# An antibody Fv against the thioesterase THEM4

The starting design is an antibody Fv that lies across a β-sheet and neighbouring helices of the acyl-coenzyme A thioesterase THEM4 from Paenibacillaceae. All structures and binding outcomes here are computed predictions, and none comes from an assay.

Target: MDGLESMLAKGKDTFWGFLGCEFISGDGTEVKIALDAKEHHLNSMGIVHGGVLTSLMDQTMGMVATAAKNIDNVVTTNLNVHFLAPMKEGRLIVTAIVLHEAGRSLTLEARIHDSEGILGCISTGTFRVVSR

Starting design: VH: EVQLVESGGGLVQPGGSLRLSCAASGYTFNDYSIHWVRQAPGKGLEWIGGIYPDSGRTIFSPKFKGRFTISADTSKNTAYLQMNSLRAEDTAVYYCARLAYGKDGDYWGQGTLVTVSS VL: DIQMTQSPSSLSASVGDRVTITCRASSSNKFLIVHWYQQKPGKAPKLLIYSASNLQSGVPSRFSGSRSGTDFTLTISSLQPEDFATYYCQQGFRGFTFGQGTKVEIK

In silico complex, binder last:
């Protein structure tokens, strides 16, 4: 069975690596990741693109959903995002947690803070185990 | 430089209570969980539980749930372990630790001794 | 709750010997993260190997770790006098669990 190391190595050639994500910590109920946001993550106003922030939270939720179900066949079925404050170039910390598990479904929450601890966005999402 | 410093250990009678503190510095407190681990004299390491300071969410070893609680004060960068209904077998050195993956490494405090004795 | 069964509980070896310590997890998960720690008397544990096989910065290359399924192994390729210590495996999936420890004594 592949461990976390193998999953992260495979991730380097996927959207994970394209974004530049870094794994910080995780278990079956919470995952933290980081992104050092750079010029190519910014929108034309010079703040981090809302699509980047959304992608980070979706990615982190997907990781904790995978850990919670011990299976990698999970997909996003719903994602609701609230952008609370502009987020700048620099280090972003993303946290996702499991709120509820039922059968093949999970409900999750994610948040992004900057390096000063300022909360920039929050989200909820639902994920579902799918057939291969 | 990341530092964790435990305090609040000492002698307490069986049935008593004690609150330990873990003061953190050198990093953004809300970004990492803090965990409590104990070690009885001559024995192995035993995880008690941890806290995620950004949400206040806690996770516990089933053995300690109910008697011990964990909290954090983000304005003071401090985590707490509240221990109630103490027994002689709770005598141990208590560590707090920030556990992280990879280059961030982990950081442990020096430990604080709790002795439960009549 | 995942138990970590560590063996042996103690061993004696000579300087230069190859030493192997094992841990078995009671179940598996893709996020089963296992670390190895060294602890000397009166000190906090020191991280040696993170995530089964990665050497922590500043740790000598004679230490190595590996995983096969739910079996995790710490190896010291050539034991040195400063390696006298107790070693613990630790897993971090849905809580944390330490193995019972292995005391390594130098003959």
């Amino acid at each position: 069975m592949d461990g976390l190391e193998s999953m992260l190595a495979k991730g380097k050639d996927t959207f994970w690596g394209f974004l530049g994500c870094e794994f910080i910590s995780g278990d079956g109920t919470e995952v933290k990741i980081a992104l050092d946001a750079k010029e190519h993550h910014l929108n034309s106003m010079g703040i981090v693109h809302g699509g980047v922030l959304t992608s980070l939270m979706d990615q982190t939720m997907g990781m904790v959903a995978t850990a919670a179900k011990n299976i990698d066949n999970v997909v996003t079925t719903n994602l609701n995002v609230h952008f609370l404050a502009p987020m700048k170039e620099g280090r972003l910390i993303v946290t996702a947690i499991v709120l509820h598990e039922a059968g093949r479904s999970l409900t999750l929450e994610a948040r992004i803070h900057d390096s000063e601890g300022i909360l920039g966005c929050i989200s909820t999402g639902t994920f579902r185990v799918v057939s291969r | 430089e990341v530092q964790l410093v435990e305090s609040g250990g000492g002698l307490v009678q069986p049935g008593g209570s004690l609150r330990l503190s873990c003061a953190a510095s050198g990093y953004t407190f809300n970004d990492y969980s803090i965990h409590w681990v104990r070690q009885a004299p001559g024995k192995g390491l035993e995880w008690i539980g941890g806290i995620y300071p950004d949400s206040g969410r806690t996770i516990f070893s089933p053995k300690f749930k109910g008697r011990f609680t964990i909290s954090a004060d983000t304005s003071k960068n401090t985590a707490y372990l509240q221990m109630n209904s103490l027994r002689a077998e709770d005598t141990a050195v208590y560590y707090c630790a920030r556990l992280a993956y990879g280059k961030d490494g982990d950081y442990w405090g020096q430990g604080t001794l709790v002795t439960v004795s009549s | 709750d995942i138990q970590m069964t560590q063996s042996p509980s103690s061993l004696s070896a000579s300087v230069g010997d190859r030493v192997t310590i094992t841990c078995r997890a009671s179940s598996s998960n893709k996020f089963l993260i296992v670390h190895w720690y060294q602890q000397k008397p009166g000190k906090a544990p020191k991280l040696l190997i993170y995530s089964a096989s990665n050497l922590q910065s500043g740790v000598p290359s004679r230490f190595s770790g590996s995983r096969s399924g739910t079996d995790f192994t710490l190896t010291i390729s050539s034991l040195q006098p400063e390696d006298f210590a107790t070693y613990y495996c630790q897993q971090g999936f849905r809580g944390f669990t330490f193995g019972q420890g292995t005391k390594v004594e130098i003959k």

Numbering is sequential along each chain. Binder residues are marked VH or VL, and unmarked residues belong to the target.

VH Tyr101 makes a backbone hydrogen bond with Ile24 on a target strand, while VL Phe31 settles among the helical residues Leu4, Met63 and Ala67. Each trial modifies the template, the best design so far.

## Trial 1

With asparagine in place of VH Thr28, phenylalanine in place of VH Tyr52 and serine in place of VL Phe93, the complex is predicted to form less readily. In the template, the threonine hydrogen-bonds to the Ser115 backbone and the tyrosine to Asp27, while VL Phe93 covers Asp27, Gly28 and Ala67. The mutant cannot be placed reliably, so the responsible change is unknown.

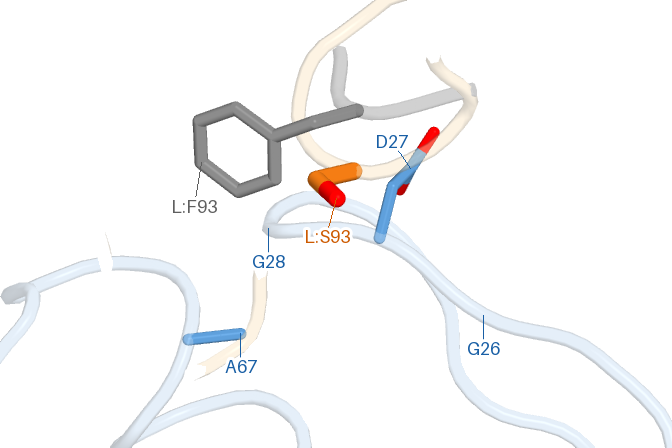
Serine (orange) in place of VL Phe93 (gray), with target Asp27, Gly28 and Ala67 (blue). Dashes in these pictures mark polar contacts in a single prediction; some don't hold up in repeat predictions, and the text doesn't count them.

## Trial 2

The mutant has only glycine in place of VL Phe93; predicted binding is diminished. Its pose is uncertain, but removing the ring probably costs CDR-L3 its broad contact with Asp27, Gly28 and Ala67.

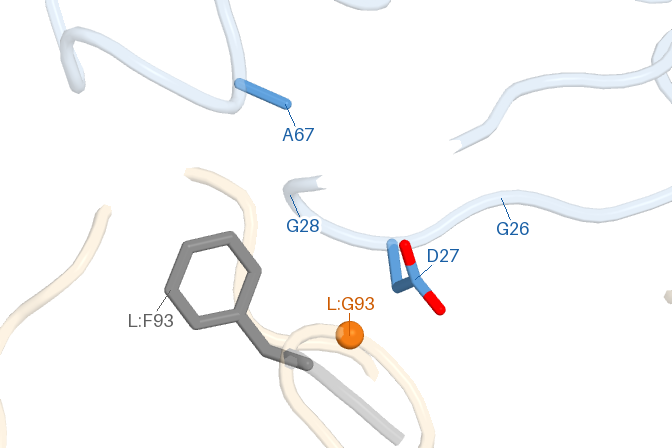
Glycine in place of VL Phe93, overlaid on the template pose near Asp27, Gly28 and Ala67.

## Trial 3

Given arginine in place of VH Ser55, binding is expected to improve greatly. The CDR-H2 serine makes no lasting contact, whereas arginine reaches the sheet, forming a salt bridge with Glu109, hydrogen-bonding to Thr95 and lying against Ile97 and Arg111. These gains apparently outweigh the like charge of Arg111 and a lost salt bridge between VH Asp54 and Lys32. This mutant becomes the template.

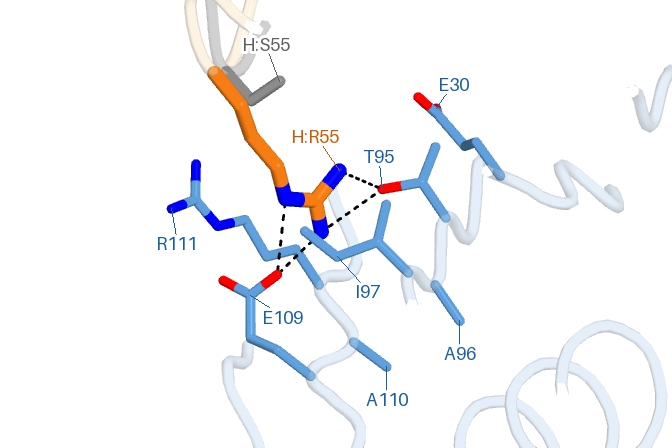
Arginine in place of VH Ser55, with Thr95, Ile97, Glu109 and Arg111.

## Trial 4

If the binder takes aspartate in place of VH Ser33, serine in place of VH Asp106 and proline in place of VL Gly95, the complex is predicted to form more readily. The new aspartate only grazes Lys32, and the other two positions make no lasting contact. The binder shifts, however: CDR-H3 gains backbone hydrogen bonds to Ile24 and Glu22, while VH Tyr52 leaves Asp27 and Glu30. The benefit may therefore be indirect. All three mutations are carried forward.

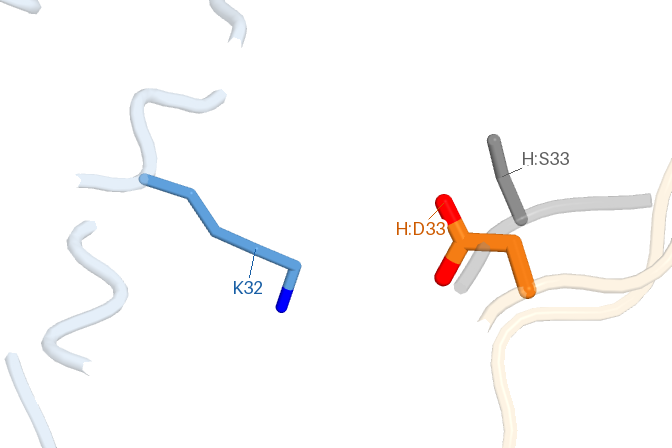
Aspartate in place of VH Ser33, with Lys32.

## Trial 5

The mutant has tryptophan in place of VH Asp104, phenylalanine in place of VL Ile33 and histidine in place of VL Phe96; predicted binding is enhanced. In CDR-H3, a salt bridge to Arg91 gives way to an indole spread over Glu22, Ile24, Ala34 and Arg91. VL Phe33 keeps the isoleucine's contacts with Leu4, Phe23 and Ser25, and the histidine stays unengaged. Wider coverage of the sheet plausibly helps, though no mutation is tested alone. All three join the template.

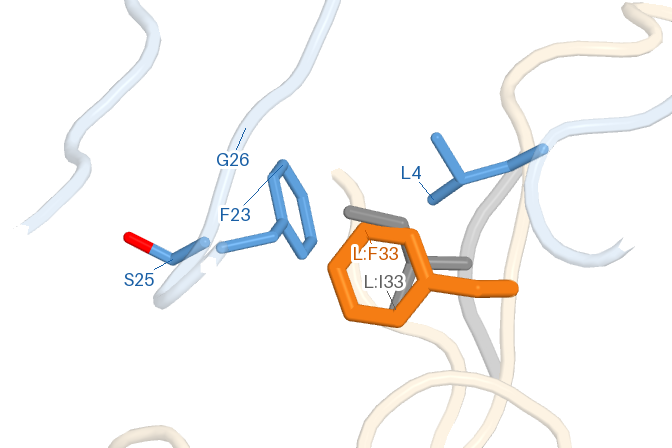
Phenylalanine in place of VL Ile33, with Leu4, Phe23, Ser25 and Gly26.

## Trial 6

Given arginine in place of VH Gly102, binding is expected to fall sharply. The glycine skims the strand from Glu22 to Ile24, where a long side chain may not fit. No dependable pose is available to confirm this.

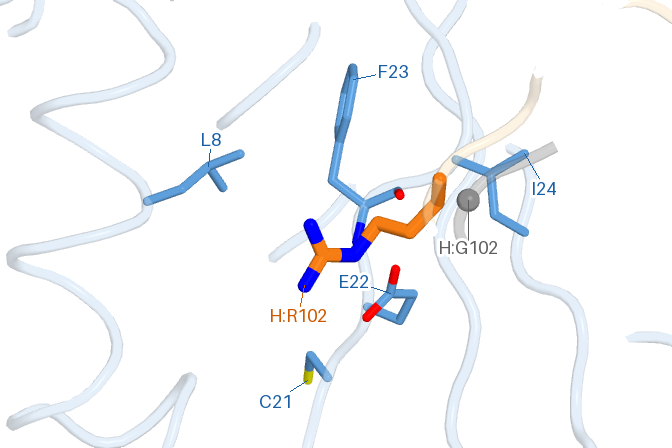
Arginine in place of VH Gly102, overlaid on the template pose near Glu22, Phe23 and Ile24.

## Trial 7

With serine in place of both VH Arg55 and VH Trp104, and leucine in place of VL Phe33, the complex is predicted to form far less readily. The Glu109 salt bridge disappears, the tryptophan's packing is exchanged for a hydrogen bond to Glu22, and leucine reaches only Leu4. The binder shifts, perhaps because several supports go at once.

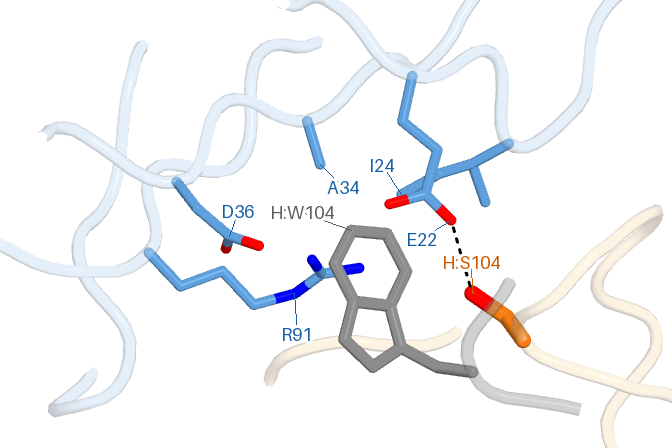
Serine in place of VH Trp104, with Glu22, Ile24, Ala34 and Arg91.

## Trial 8

The mutant has serine in place of VH Arg55, glycine in place of VH Trp104 and leucine in place of VL Phe33; predicted binding is greatly diminished. No convincing pose emerges. As in the preceding trial, the likely cost is the combined loss of charge pairing and aromatic packing.

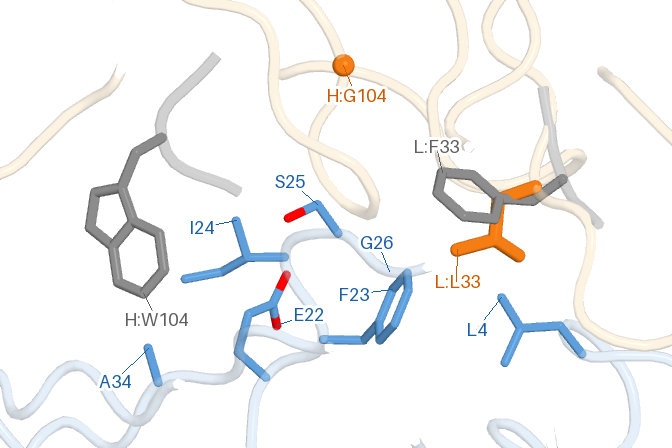
Glycine in place of VH Trp104 and leucine in place of VL Phe33, overlaid on the template pose near Leu4, Phe23 and Ile24.

## Trial 9

Given glycine in place of both VH Tyr32 and VH Asp54, and threonine in place of VL Ser28, much weaker binding is expected. In the template, the tyrosine hydrogen-bonds to Arg91, the aspartate sits near the like-charged Glu30, and the serine brushes Asn70. The glycines may loosen the VH loops, but the mutant's placement is too uncertain to tell.

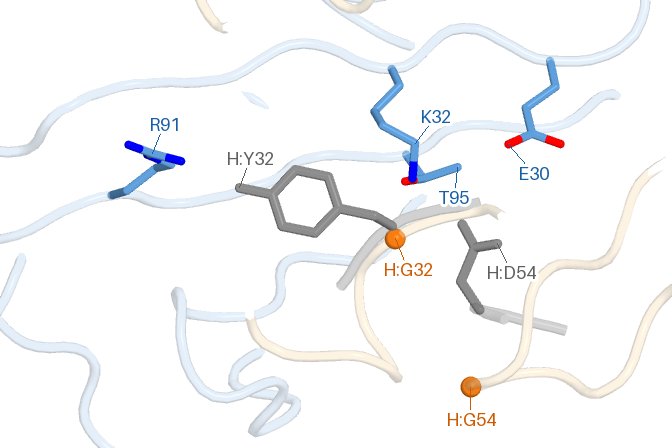
Glycine in place of VH Tyr32 and VH Asp54, overlaid on the template pose near Glu30, Lys32 and Arg91.

## Trial 10

If the binder takes asparagine in place of VH Arg55, tryptophan in place of VL Tyr50 and tyrosine in place of VL Ser51, the complex is predicted to form far less readily. The new tyrosine turns a glancing contact with Phe23 into packing and hydrogen-bonds to the strand backbone. However, asparagine abandons Ile97 and Glu109, tryptophan finds no partner, and VH Lys103 loses its hydrogen bond to Glu22. The losses seem to dominate.

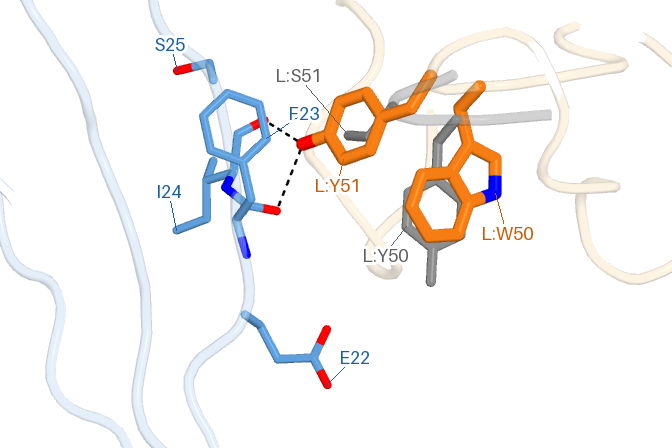
Tryptophan in place of VL Tyr50 and tyrosine in place of VL Ser51, with Glu22, Phe23 and Ile24.

## Trial 11

The mutant has tyrosine in place of VL Ser28, proline in place of VL Ala52 and tryptophan in place of VL Ser53; predicted binding drops steeply. Tyrosine hydrogen-bonds to Asp2, proline adds contact with Leu8, and tryptophan engages Glu5. Meanwhile, VL Lys30 releases Met1 and VH Trp104 leaves Glu22. These exchanges do not readily explain so large a decline.

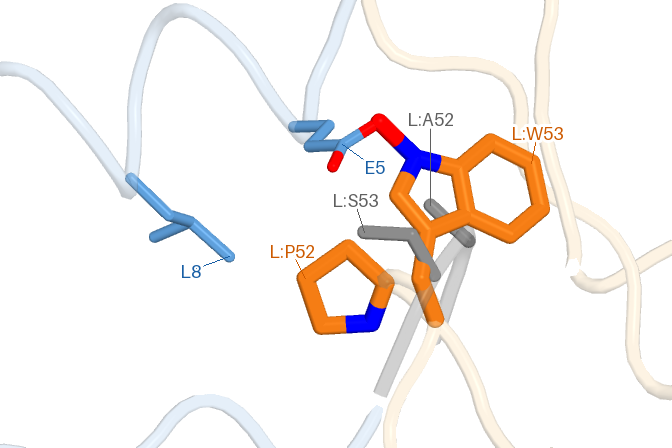
Proline in place of VL Ala52 and tryptophan in place of VL Ser53, with Glu5 and Leu8.

## Trial 12

Given isoleucine in place of VH Asp31, leucine in place of VH Arg57 and glutamine in place of VL Lys30, binding is expected to stay about the same. Isoleucine adds contact with Ile93. Leucine gives up the Glu30 salt bridge, but VH Arg55 takes it over, possibly compensating. Glutamine retains the backbone hydrogen bonds to Leu4 and Asn70. The template is unchanged.

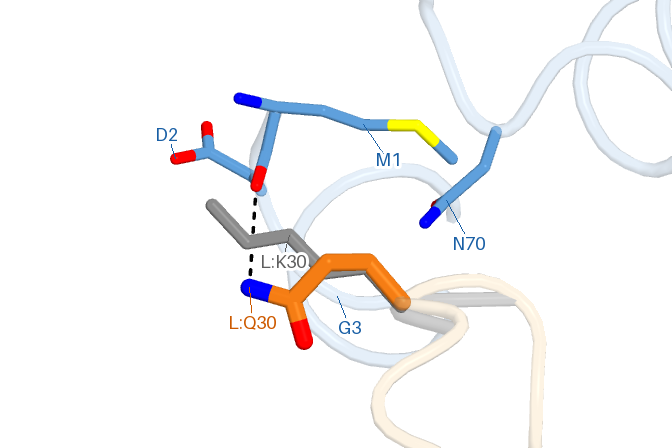
Glutamine in place of VL Lys30, with Met1, Asp2, Gly3 and Asn70.

## Trial 13

With tyrosine in place of VH Asp31, serine in place of VH Asp54 and asparagine in place of VH Arg55, the complex is predicted to form about as readily. The Glu109 salt bridge is lost again, but tyrosine rests on Glu116 and Gly117, and serine removes a negative charge beside Glu30. These changes may offset the missing arginine. None is carried forward.

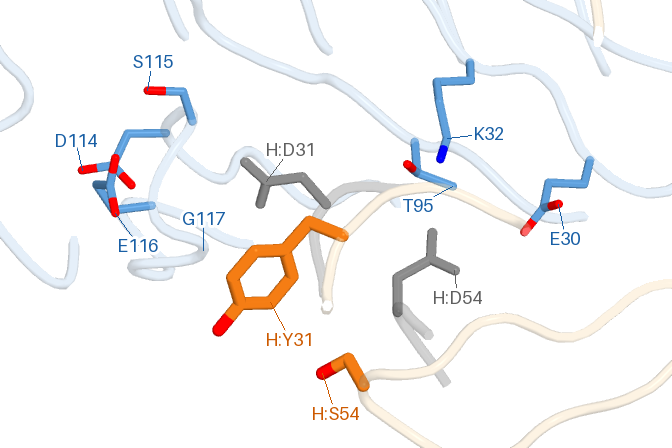
Tyrosine in place of VH Asp31 and serine in place of VH Asp54, with Glu30, Glu116 and Gly117.

## Trial 14

The mutant has lysine in place of VL Ser53; predicted binding is essentially preserved. Lysine leans on Glu5, which the CDR-L2 serine only brushes, but the opposite charges form no salt bridge. The template stands.

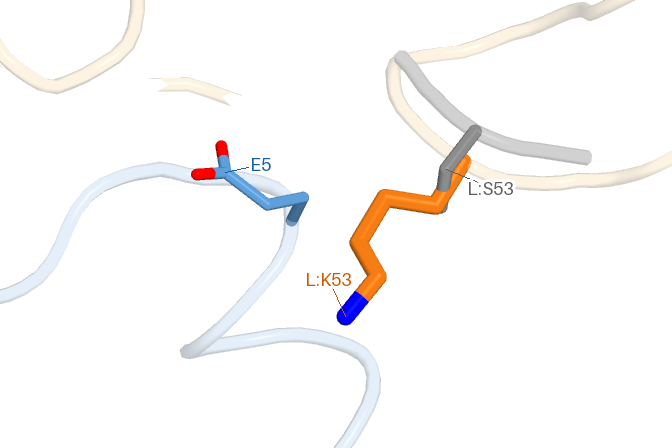
Lysine in place of VL Ser53, with Glu5.

## Trial 15

Given arginine in place of VH Asp31, serine in place of VH Tyr101 and methionine in place of VL Ala52, weaker binding is expected. Arginine reaches His113 and Gly117, and methionine adds Leu4. Serine, however, scarcely meets Ile24, whereas the tyrosine presses on both Ile24 and Lys32. Losing that ring is a plausible cause, though not an isolated one.

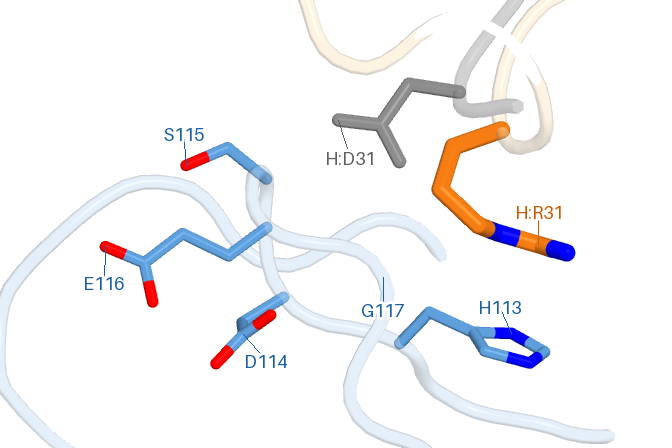
Arginine in place of VH Asp31, with His113, Ser115 and Gly117.

## Trial 16

If the binder takes glutamate in place of VH Lys103, the complex is predicted to form far less readily. The lysine pairs with Asp36 and holds Glu22 through packing and a backbone hydrogen bond. Glutamate keeps none of this, probably because the acidic patch repels it.

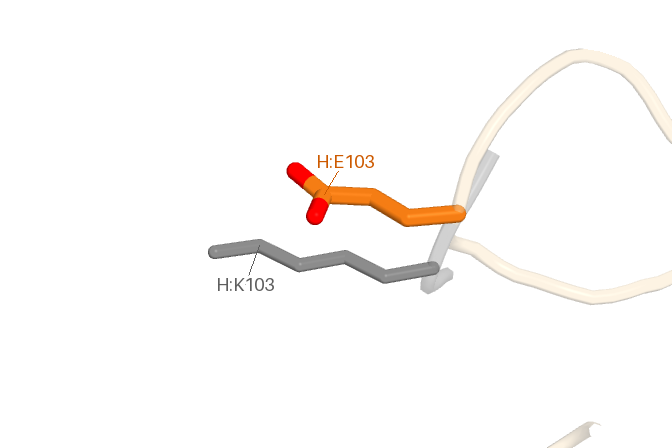
Glutamate in place of VH Lys103, with the template overlaid on the mutant pose and no target residue drawn.

## Trial 17

The mutant has serine in place of VH Arg55, proline in place of VH Lys103 and glycine in place of VH Trp104; predicted binding is diminished. All three positions disengage, forfeiting the salt bridges to Glu109 and Asp36 and the packing around Ile24. The contacts do not explain why this costs less than some other combinations.

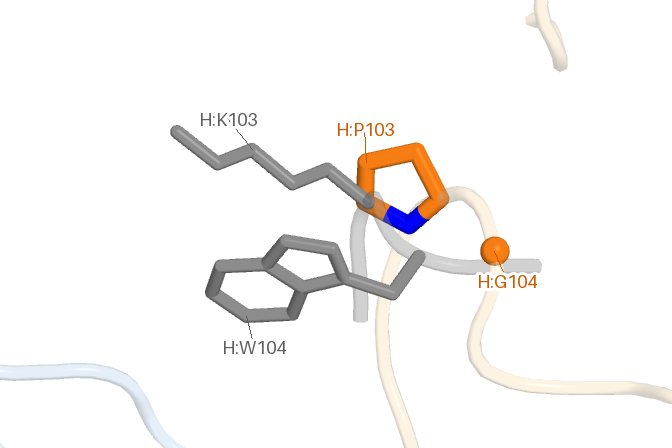
Proline in place of VH Lys103 and glycine in place of VH Trp104, with the template overlaid on the mutant pose and no target residue drawn.

## What the target wants

The best design is the template from trial 5, which carries the mutations of trials 3, 4 and 5 and is predicted to bind far better than the start.

Final design: VH: EVQLVESGGGLVQPGGSLRLSCAASGYTFNDYDIHWVRQAPGKGLEWIGGIYPDRGRTIFSPKFKGRFTISADTSKNTAYLQMNSLRAEDTAVYYCARLAYGKWGSYWGQGTLVTVSS VL: DIQMTQSPSSLSASVGDRVTITCRASSSNKFLFVHWYQQKPGKAPKLLIYSASNLQSGVPSRFSGSRSGTDFTLTISSLQPEDFATYYCQQGFRPHTFGQGTKVEIK

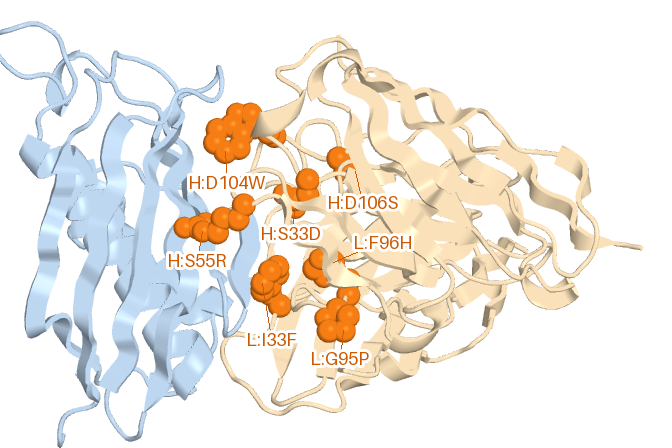
The final complex, with the target pale blue, the binder pale orange and side chains that differ from the start as orange spheres.

The predictions favor a CDR-H3 fitted closely to the strand around Ile24, with aromatic rings at VH 101 and VH 104, glycine at VH 102, and a positive side chain at VH 103 facing Glu22 and Asp36. They also favor arginine at VH 55, within reach of Glu109, although other changes can apparently make up for its absence. In the modelled interface, VL Phe31 and VL Phe33 cover the hydrophobic Leu4 and Phe23, and VL Phe93 supplies a ring beside Asp27.

VH 31, VH 57, VL 30 and VL 53 tolerate some substitutions. The predictions argue against arginine at VH 102, negative charge at VH 103, shrinking the interface aromatics, and combining bulky mutations in and around CDR-L2.